A binder for this site on a DUF2617 family protein from Hymenobacteraceae faced a mixed chemical problem. The surface was built largely from loops and short helical stretches, with acidic and basic side chains lying among prolines, leucines and other nonpolar groups. A partner had to cover the nonpolar parts while leaving the charges with water or suitable partners.

Target sequence: MSEKIYSELQHLPGLPLTKTTRLGHVQFFHFGKAHITNASGLILDVGAWTLEVACHWQLEEAGTVAIRFEDAGIPRDTQALADPTFDPLVPGSNLRDRKLQELVRHQREHLQVQQVAATPDGDIIITFANQQVLHIRPSQGVLETTAYFWRFFSNTGTQEALSFGPNGVERA

Starting nanobody (VHH) sequence: QVQLQESGGGLVQPGGSLRLSCAASGDVSKISYMGWYRQSPGKQRELVATISSDGETYHVYSVKGRFTISRENAKNAWYLQMNSLKPEDTGVYYCHAIDIWLRSSWGQGTQVTVSS

Predicted complex (target, then binder):
């Protein structure tokens, strides 16, 4: 199981983390660069590869957790602390979203994927050139409304996505 | 969903202490983050303190060193120990939970009044 995941994720080494997006509680990590044209003719910057995450995850640095999954429960800044309408589902509203935005905006050249590891539980461990570690943690749960803890796919290729769910690894 | 019920509010003199409790029921294993907010008269509700599922805490500056949030997993409860209370701490205190899908649940609130 982990060998399949490890093998497929070997598309990542050498690529930078270039963009992150979020839909509801589902986090997307975009690696490398590619462009697509949507149905309206608009050219969109996307990653070459995307890791779609509907499970627990965190960013680690020097043995500590620099971006906690639970930071999504904290308003993004001091001004937002006074906002009675705070809703962590709104993209950009919470501290976790802010930390990711700042990471990608200010450290992109240091976020080249150096290596990838996988565990039997379907965890993914991505080490960047700056020694920060993105840890995708299906072992710590989440889901709700998705069939997968995570999916890995090319934005420009025709290859089926690699998915990890409650029944293990599958192509779909 | 999680249902939340606060207790422990009341009237106390300046310098006194209170301990607020939040009892959670329902799907409590799905709570990823817990906290306390307060709403003072004529003001908007503000964050007071939070505790994550792994035990990391955060306290706003105005209460740091005086208030302590804690969690008791065996009882599905979390607490706000409030020491050295000041008149400006007066307000309605709400417990708050965010589940692993980022949904919020709120208690009904408990009144804390600090006055001579």
């Amino acid at each position: 199981m982990s060998e399949k995941i490890y093998s497929e994720l070997q598309h990542l080494p050498g690529l930078p983390l270039t963009k992150t997006t979020r839909l509801g509680h589902v986090q997307f990590f975009h690696f490398g660069k590619a462009h697509i044209t949507n149905a309206s003719g608009l050219i969109l910057d996307v990653g070459a590869w995307t890791l779609e995450v509907a499970c627990h995850w965190q960013l680690e640095e020097a043995g500590t957790v620099a971006i906690r999954f639970e930071d999504a429960g904290i308003p993004r800044d001091t001004q937002a602390l006074a906002d009675p309408t705070f809703d962590p589902l709104v993209p950009g509203s919470n501290l976790r979203d802010r930390k990711l935005q700042e990471l990608v905006r200010h450290q992109r050249e240091h976020l080249q994927v150096q290596q990838v590891a996988a565990t039997p539980d379907g965890d993914i461990i991505i080490t960047f050139a700056n020694q920060q570690v993105l840890h995708i943690r299906p072992s710590q749960g989440v889901l709700e409304t998705t069939a997968y803890f995570w999916r890995f796919f090319s934005n420009t290729g025709t290859q089926e996505a690699l998915s990890f769910g409650p029944n293990g690894v599958e192509r779909a | 969903q999680v249902q939340l019920q606060e207790s422990g509010g009341g009237l106390v003199q300046p310098g006194g202490s209170l301990r607020l409790s939040c009892a959670a029921s329902g799907d409590v294993s799905k709570i990823s983050y817990m906290g306390w907010y307060r709403q003072s008269p004529g003001k908007q509700r503000e964050l007071v303190a939070t505790i994550s599922s792994d035990g990391e805490t955060y306290h706003v500056y105005s209460v740091k060193g005086r208030f302590t949030i804690s969690r008791e997993n065996a009882k599905n409860a979390w607490y706000l120990q409030m020491n050295s209370l000041k008149p400006e701490d007066t307000g309605v205190y709400y417990c708050h939970a965010i589940d692993i899908w980022l949904r919020s649940s709120w208690g009904q609130g408990t009144q804390v009044t600090v006055s001579s």

Residues are numbered sequentially along each chain, not by an antibody scheme. All structures and outcomes were computed, so statements about binding are predictions untested by experiment. Each step made one edit to the working design, the best nanobody found up to that point, and was judged against it.

## Step 1: S104T

Ser104, in the nanobody's CDR3, only grazed target Pro88. Replacing it with threonine was predicted to be harmless. The extra methyl group rested against Pro88, but this brought no clear gain, and serine stayed.

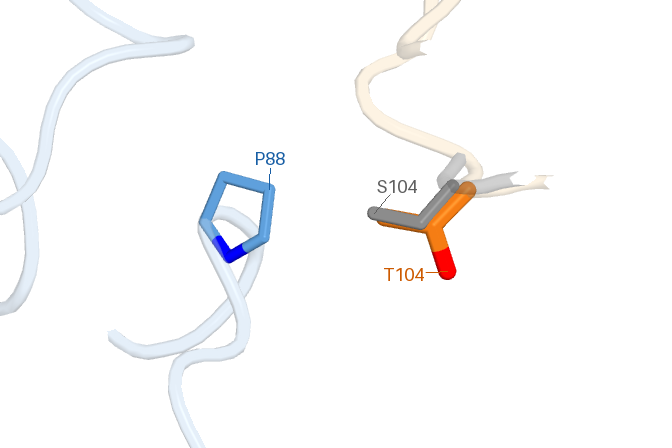
S104T beside target Pro88, with the old side chain in gray, the new one in orange and target residues in blue. Each close-up shows one of several predicted models, with close polar atoms joined by dashes; the text goes by what most predictions agree on, which may be fewer bonds.

## Step 2: Y33V

Tyr33 of CDR1 hydrogen-bonded to target Arg68 and lay against Glu70, Gly73 and Ile74. With valine in its place, the modelled interface improved greatly, and Y33V entered the working design.

Val33 retained only the contacts with Glu70 and Gly73, while the binder's Trp101 gained one with target Val142. The ring had probably been too bulky here, and removing it may have let the nanobody settle into a fit worth more than the lost hydrogen bond.

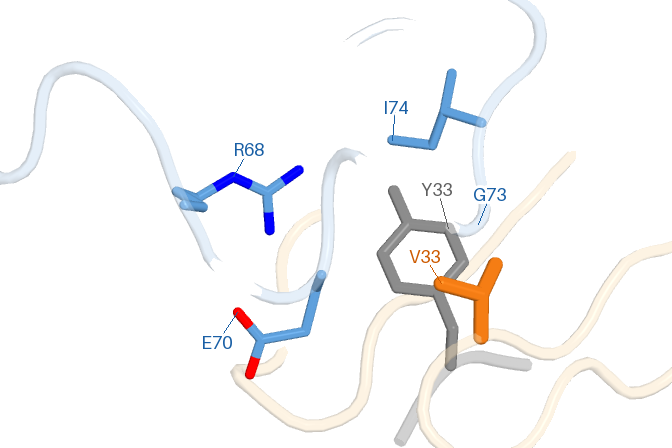
Y33V with target Arg68, Glu70, Gly73 and Ile74.

## Step 3: I100H

Ile100 in CDR3 leaned on target Val142. Histidine at this position was predicted to be harmful and was rejected. It still reached Val142, but a flat, polar ring was probably a poorer match for valine than a branched hydrocarbon.

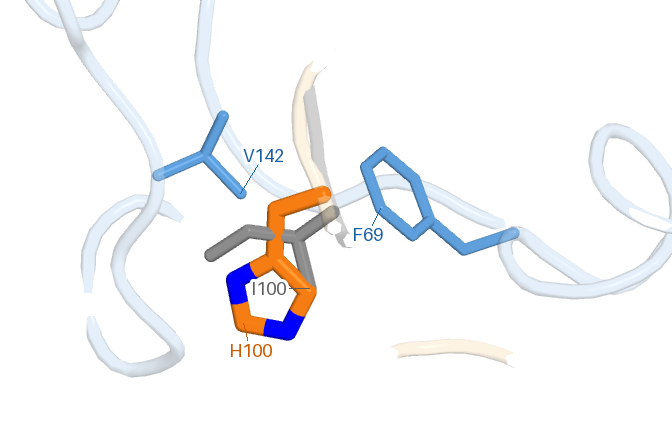
I100H near target Phe69 and Val142.

## Step 4: L102M

Leu102 of CDR3 sat among target His25, Ala72, Pro88 and Leu89. Methionine left the modelled interface about as good as before, so leucine remained. The longer side chain kept these neighbours and also reached Arg22, suggesting that either nonpolar residue could fill the space.

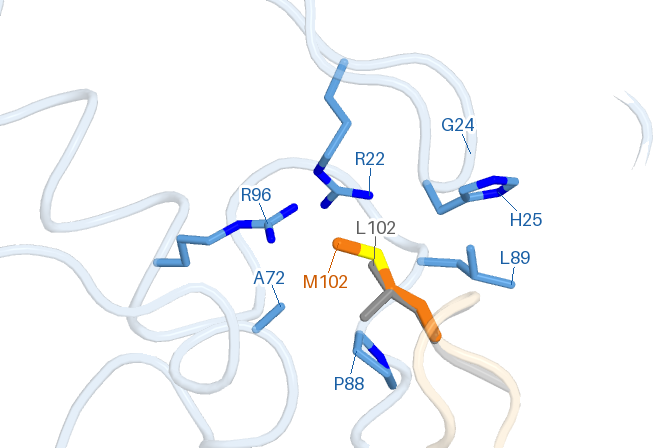
L102M among target Arg22, Gly24, His25, Ala72, Pro88, Leu89 and Arg96.

## Step 5: S104T

Threonine was tried again, now alongside Val33, where the binder's Ser104 still skimmed target Pro88. The prediction was essentially unchanged, and the edit was not kept. This time threonine made as little contact as serine had.

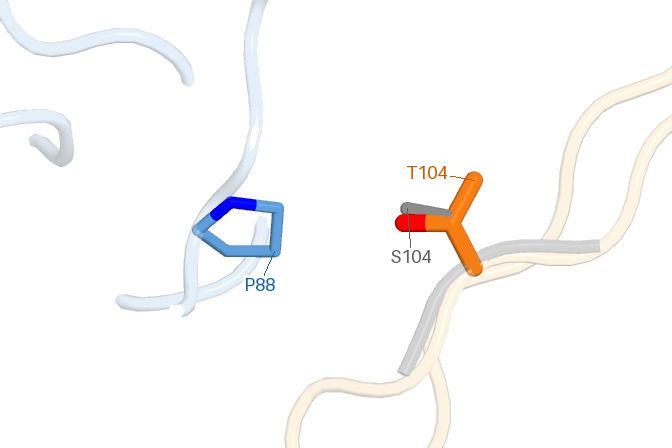
S104T next to target Pro88.

## Step 6: S104A

The same serine, with its faint contact to target Pro88, was trimmed to alanine. This was predicted to be harmless but no better, so Ser104 stayed. Ala104 had no consistent contact with the target, which implied that the hydroxyl contributed little.

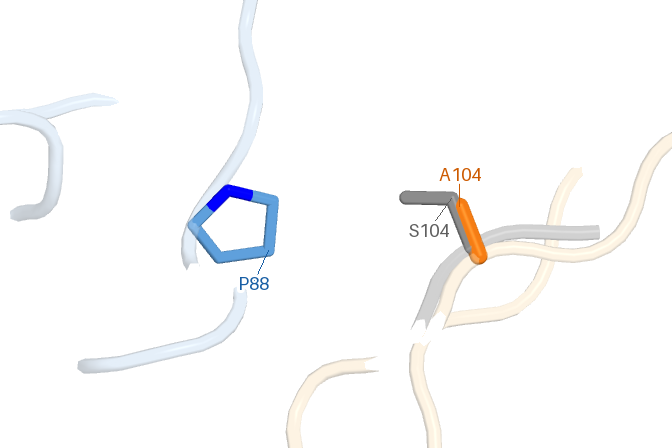
S104A next to target Pro88.

## Step 7: S52D

Ser52 in CDR2 hydrogen-bonded to target Arg68 and touched Glu70. On its change to aspartate, the modelled interface deteriorated severely, and the edit was discarded. The nanobody could no longer be placed reliably. Aspartate might have paired with Arg68, but it probably also forced a negative charge against Glu70.

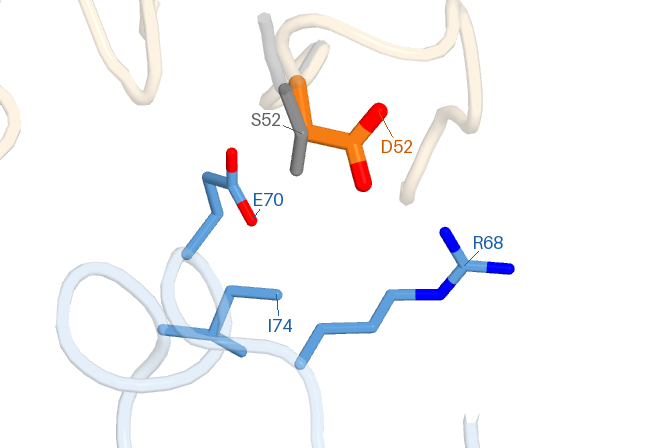
S52D with target Arg68, Glu70 and Ile74.

## Step 8: S32R

Ser32 of CDR1 brushed target Glu70. Arginine there was predicted to be harmful, and serine was retained. Arg32 lay against Glu70 without forming a salt bridge, so it may have paid for confining a long, charged side chain and received little in return.

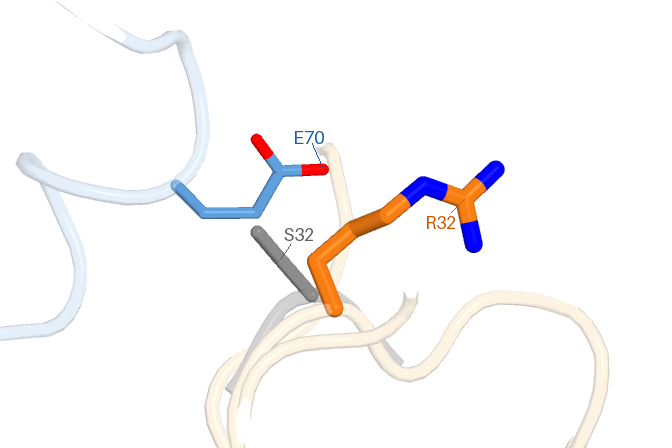
S32R beside target Glu70.

## Step 9: W101H

Trp101 in CDR3 covered target His25, Val142 and Glu144 and hydrogen-bonded to the Val142 backbone. The modelled interface deteriorated with histidine, so tryptophan stayed. His101 preserved all these interactions and even added a hydrogen bond to Glu144. The likely loss was the broad nonpolar face of the indole, which the extra bond did not replace.

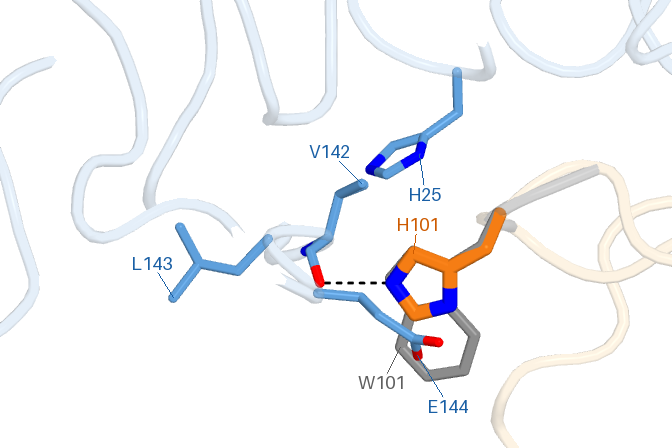
W101H with target His25, Val142, Leu143 and Glu144.

## Step 10: V33D

The binder's Val33, resting on target Glu70 and Gly73, became aspartate. The edit was predicted to be very harmful and was dropped. No dependable binding position emerged, plausibly because a carboxylate would be shielded from water right beside that of Glu70.

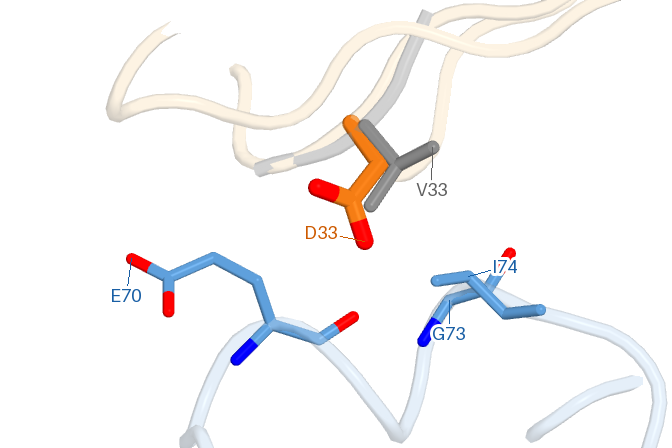
V33D, with the variant laid onto the earlier design's pose, near target Glu70, Gly73 and Ile74.

## Step 11: Y58R

Tyr58 of CDR2 contacted target Leu81. Arginine was predicted to be helpful, and Y58R joined Y33V in the working design.

Arg58 lay against target Ile74, close to the like charges of Arg68 and Lys99. Meanwhile the binder's framework Leu47 gave up its packing and backbone hydrogen bond with target Leu81 and met Pro75 and Thr78. The gain may have come from this rearrangement along the target loop, since the nearby positive charges did not explain it.

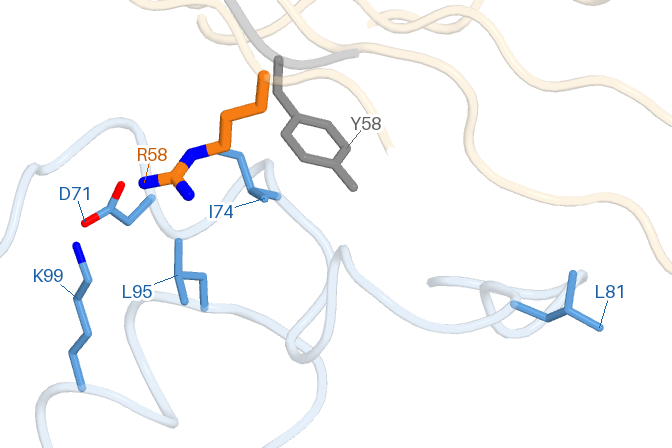
Y58R with target Asp71, Ile74, Leu81, Leu95 and Lys99.

## Step 12: S104D

The binder's Ser104 now made a glancing contact with target Phe86. With aspartate there, the modelled interface deteriorated sharply, and the edit was rejected. The complex had no trustworthy arrangement. Since threonine and alanine had been tolerated, the likely problem was a charge beside the nonpolar Phe86 and Pro88.

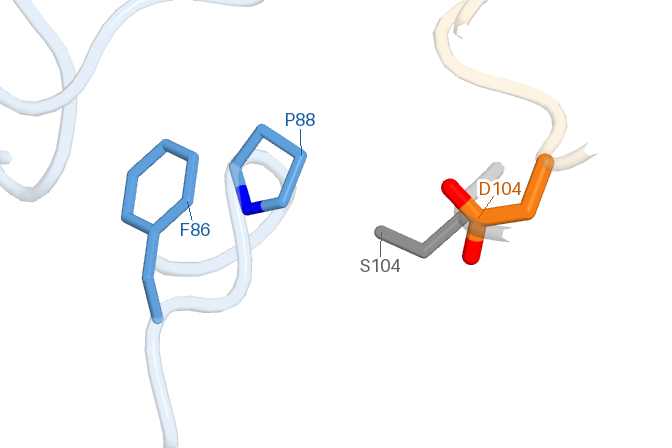
S104D near target Phe86 and Pro88.

## Step 13: S52A

The binder's Ser52, still bonded to target Arg68 and touching Glu70, was changed to alanine. The prediction hardly moved, and serine was kept. Ala52 lost the hydrogen bond but held the Glu70 contact. That bond thus seemed dispensable, and the earlier damage from aspartate probably reflected its charge or size.

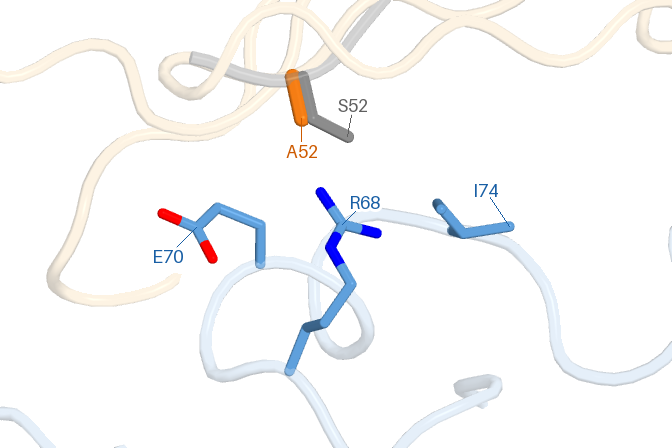
S52A with target Arg68, Glu70 and Ile74.

## Step 14: W101K

Lysine replaced the binder's Trp101, which spanned target His25, Val142 and Glu144 and bonded to the Val142 backbone. This was predicted to be very harmful and was not adopted. Lys101 touched only His25 and made no salt bridge with Glu144. Taken with the histidine result, this suggested a need for a broad aromatic surface.

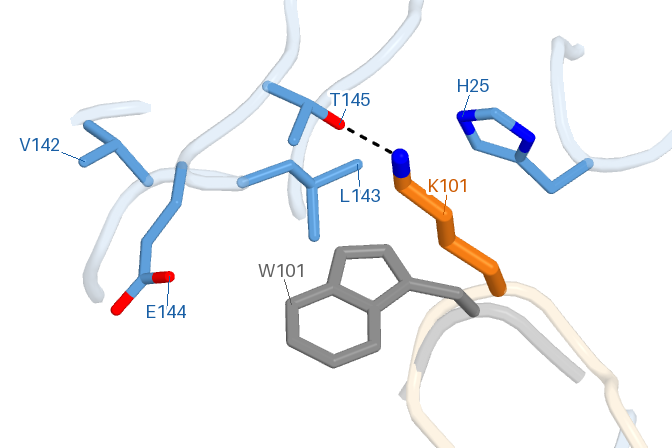
W101K with target His25, Val142, Leu143, Glu144 and Thr145.

## Step 15: E56D

Glu56 in CDR2 lay along target Arg68 and formed a salt bridge with it, while sitting near the like charge of Asp71. Shortening it to aspartate was predicted to be harmless, without enough benefit to keep. Asp56 maintained both interactions with Arg68 and was clear of Asp71, so either acid appeared adequate.

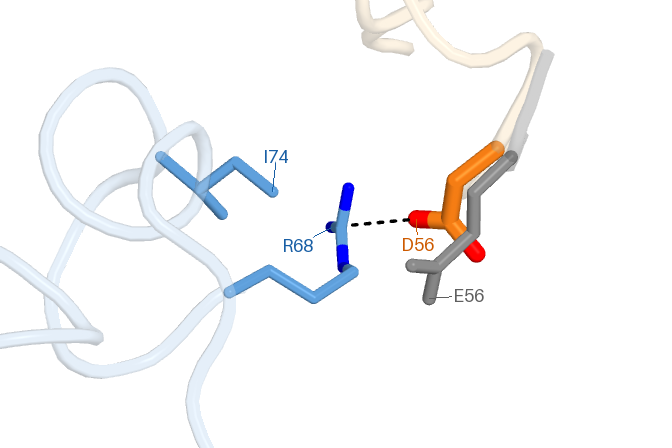
E56D with target Arg68 and Ile74.

## Step 16: V33Y

Tyrosine was restored in place of the binder's Val33, which contacted target Glu70 and Gly73. The modelled interface deteriorated greatly, and valine stayed. The nanobody's placement became uncertain, consistent with the ring being too large with Arg58 present as well.

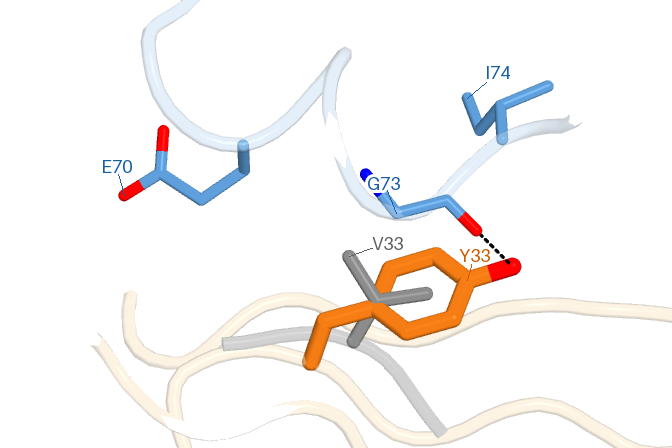
V33Y near target Glu70, Gly73 and Ile74.

## Step 17: I98V

Ile98 of CDR3 touched target Gly73 and Pro88. With valine, the modelled interface improved, and I98V was carried into the working design. Val98 kept both contacts, and the binder's Ser104 came to rest against Pro88. Removing one carbon may have allowed CDR3 to sit closer to the target.

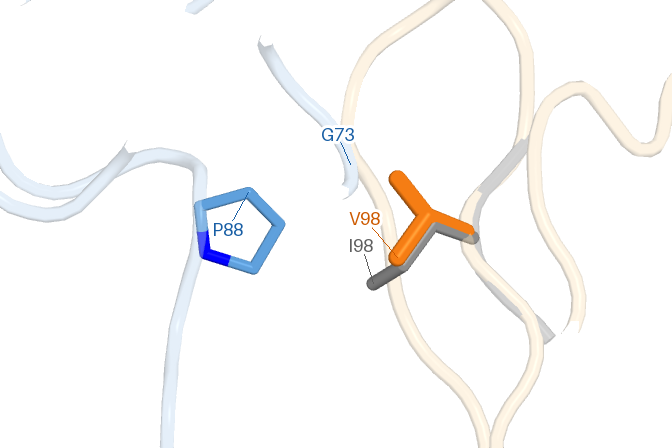
I98V with target Gly73 and Pro88.

## Step 18: V33Y

The binder's Val33, still against target Glu70 and Gly73, was returned to tyrosine with Val98 now in place. The edit was predicted to be very harmful and was discarded. Tyr33 touched Gly73 and Ile74 but not Glu70, and the binder's Ser104 lost its contact with Pro88. The ring again seemed to disturb the fit beyond its own position.

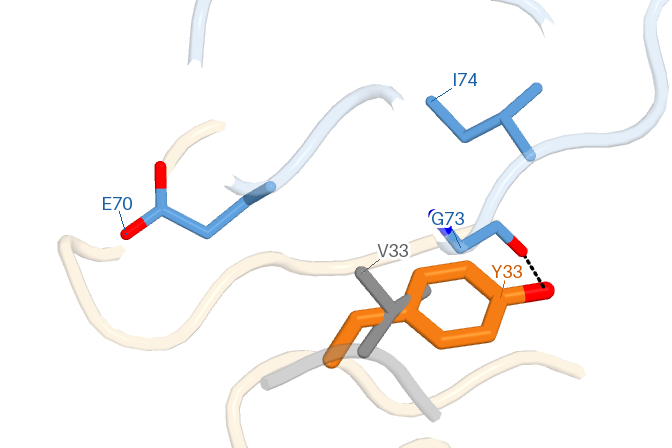
V33Y with target Glu70, Gly73 and Ile74.

## The final design

The best design overall carried Y33V + Y58R + I98V. Its interface was modelled with confidence and was predicted to be far better than the starting one.

Final sequence: QVQLQESGGGLVQPGGSLRLSCAASGDVSKISVMGWYRQSPGKQRELVATISSDGETRHVYSVKGRFTISRENAKNAWYLQMNSLKPEDTGVYYCHAVDIWLRSSWGQGTQVTVSS

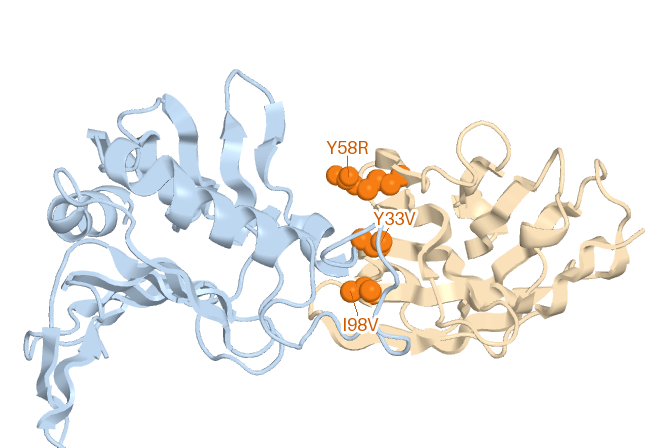
The final complex, with the target in pale blue, the binder in pale orange and side chains that differ from the start as orange spheres.

## What the target wants from a binder

The predictions favored compact, nonpolar side chains over target Gly73, supplied by valines at binder positions 33 and 98. The rest of CDR3 provided larger surfaces: isoleucine at 100 against target Val142, tryptophan at 101 across His25, Val142 and Glu144, and leucine or methionine at 102 among His25, Ala72, Pro88 and Leu89. Position 104 accepted small, uncharged residues.

Around target Arg68 and Glu70, the predictions supported serine or alanine at binder position 52 and either acid at 56. Arginine was preferred to tyrosine at 58, against target Ile74. The final model also had salt bridges from binder Asp54 to target Arg68 and from binder Arg103 to target Glu144, though neither binder residue was varied.

The predictions disfavored tyrosine at binder position 33, aspartate at 33, 52 or 104, arginine at 32, histidine at 100, and histidine or lysine at 101. Across this site, a close fit of suitably sized side chains appeared to matter more than an added hydrogen bond or a nearby opposite charge.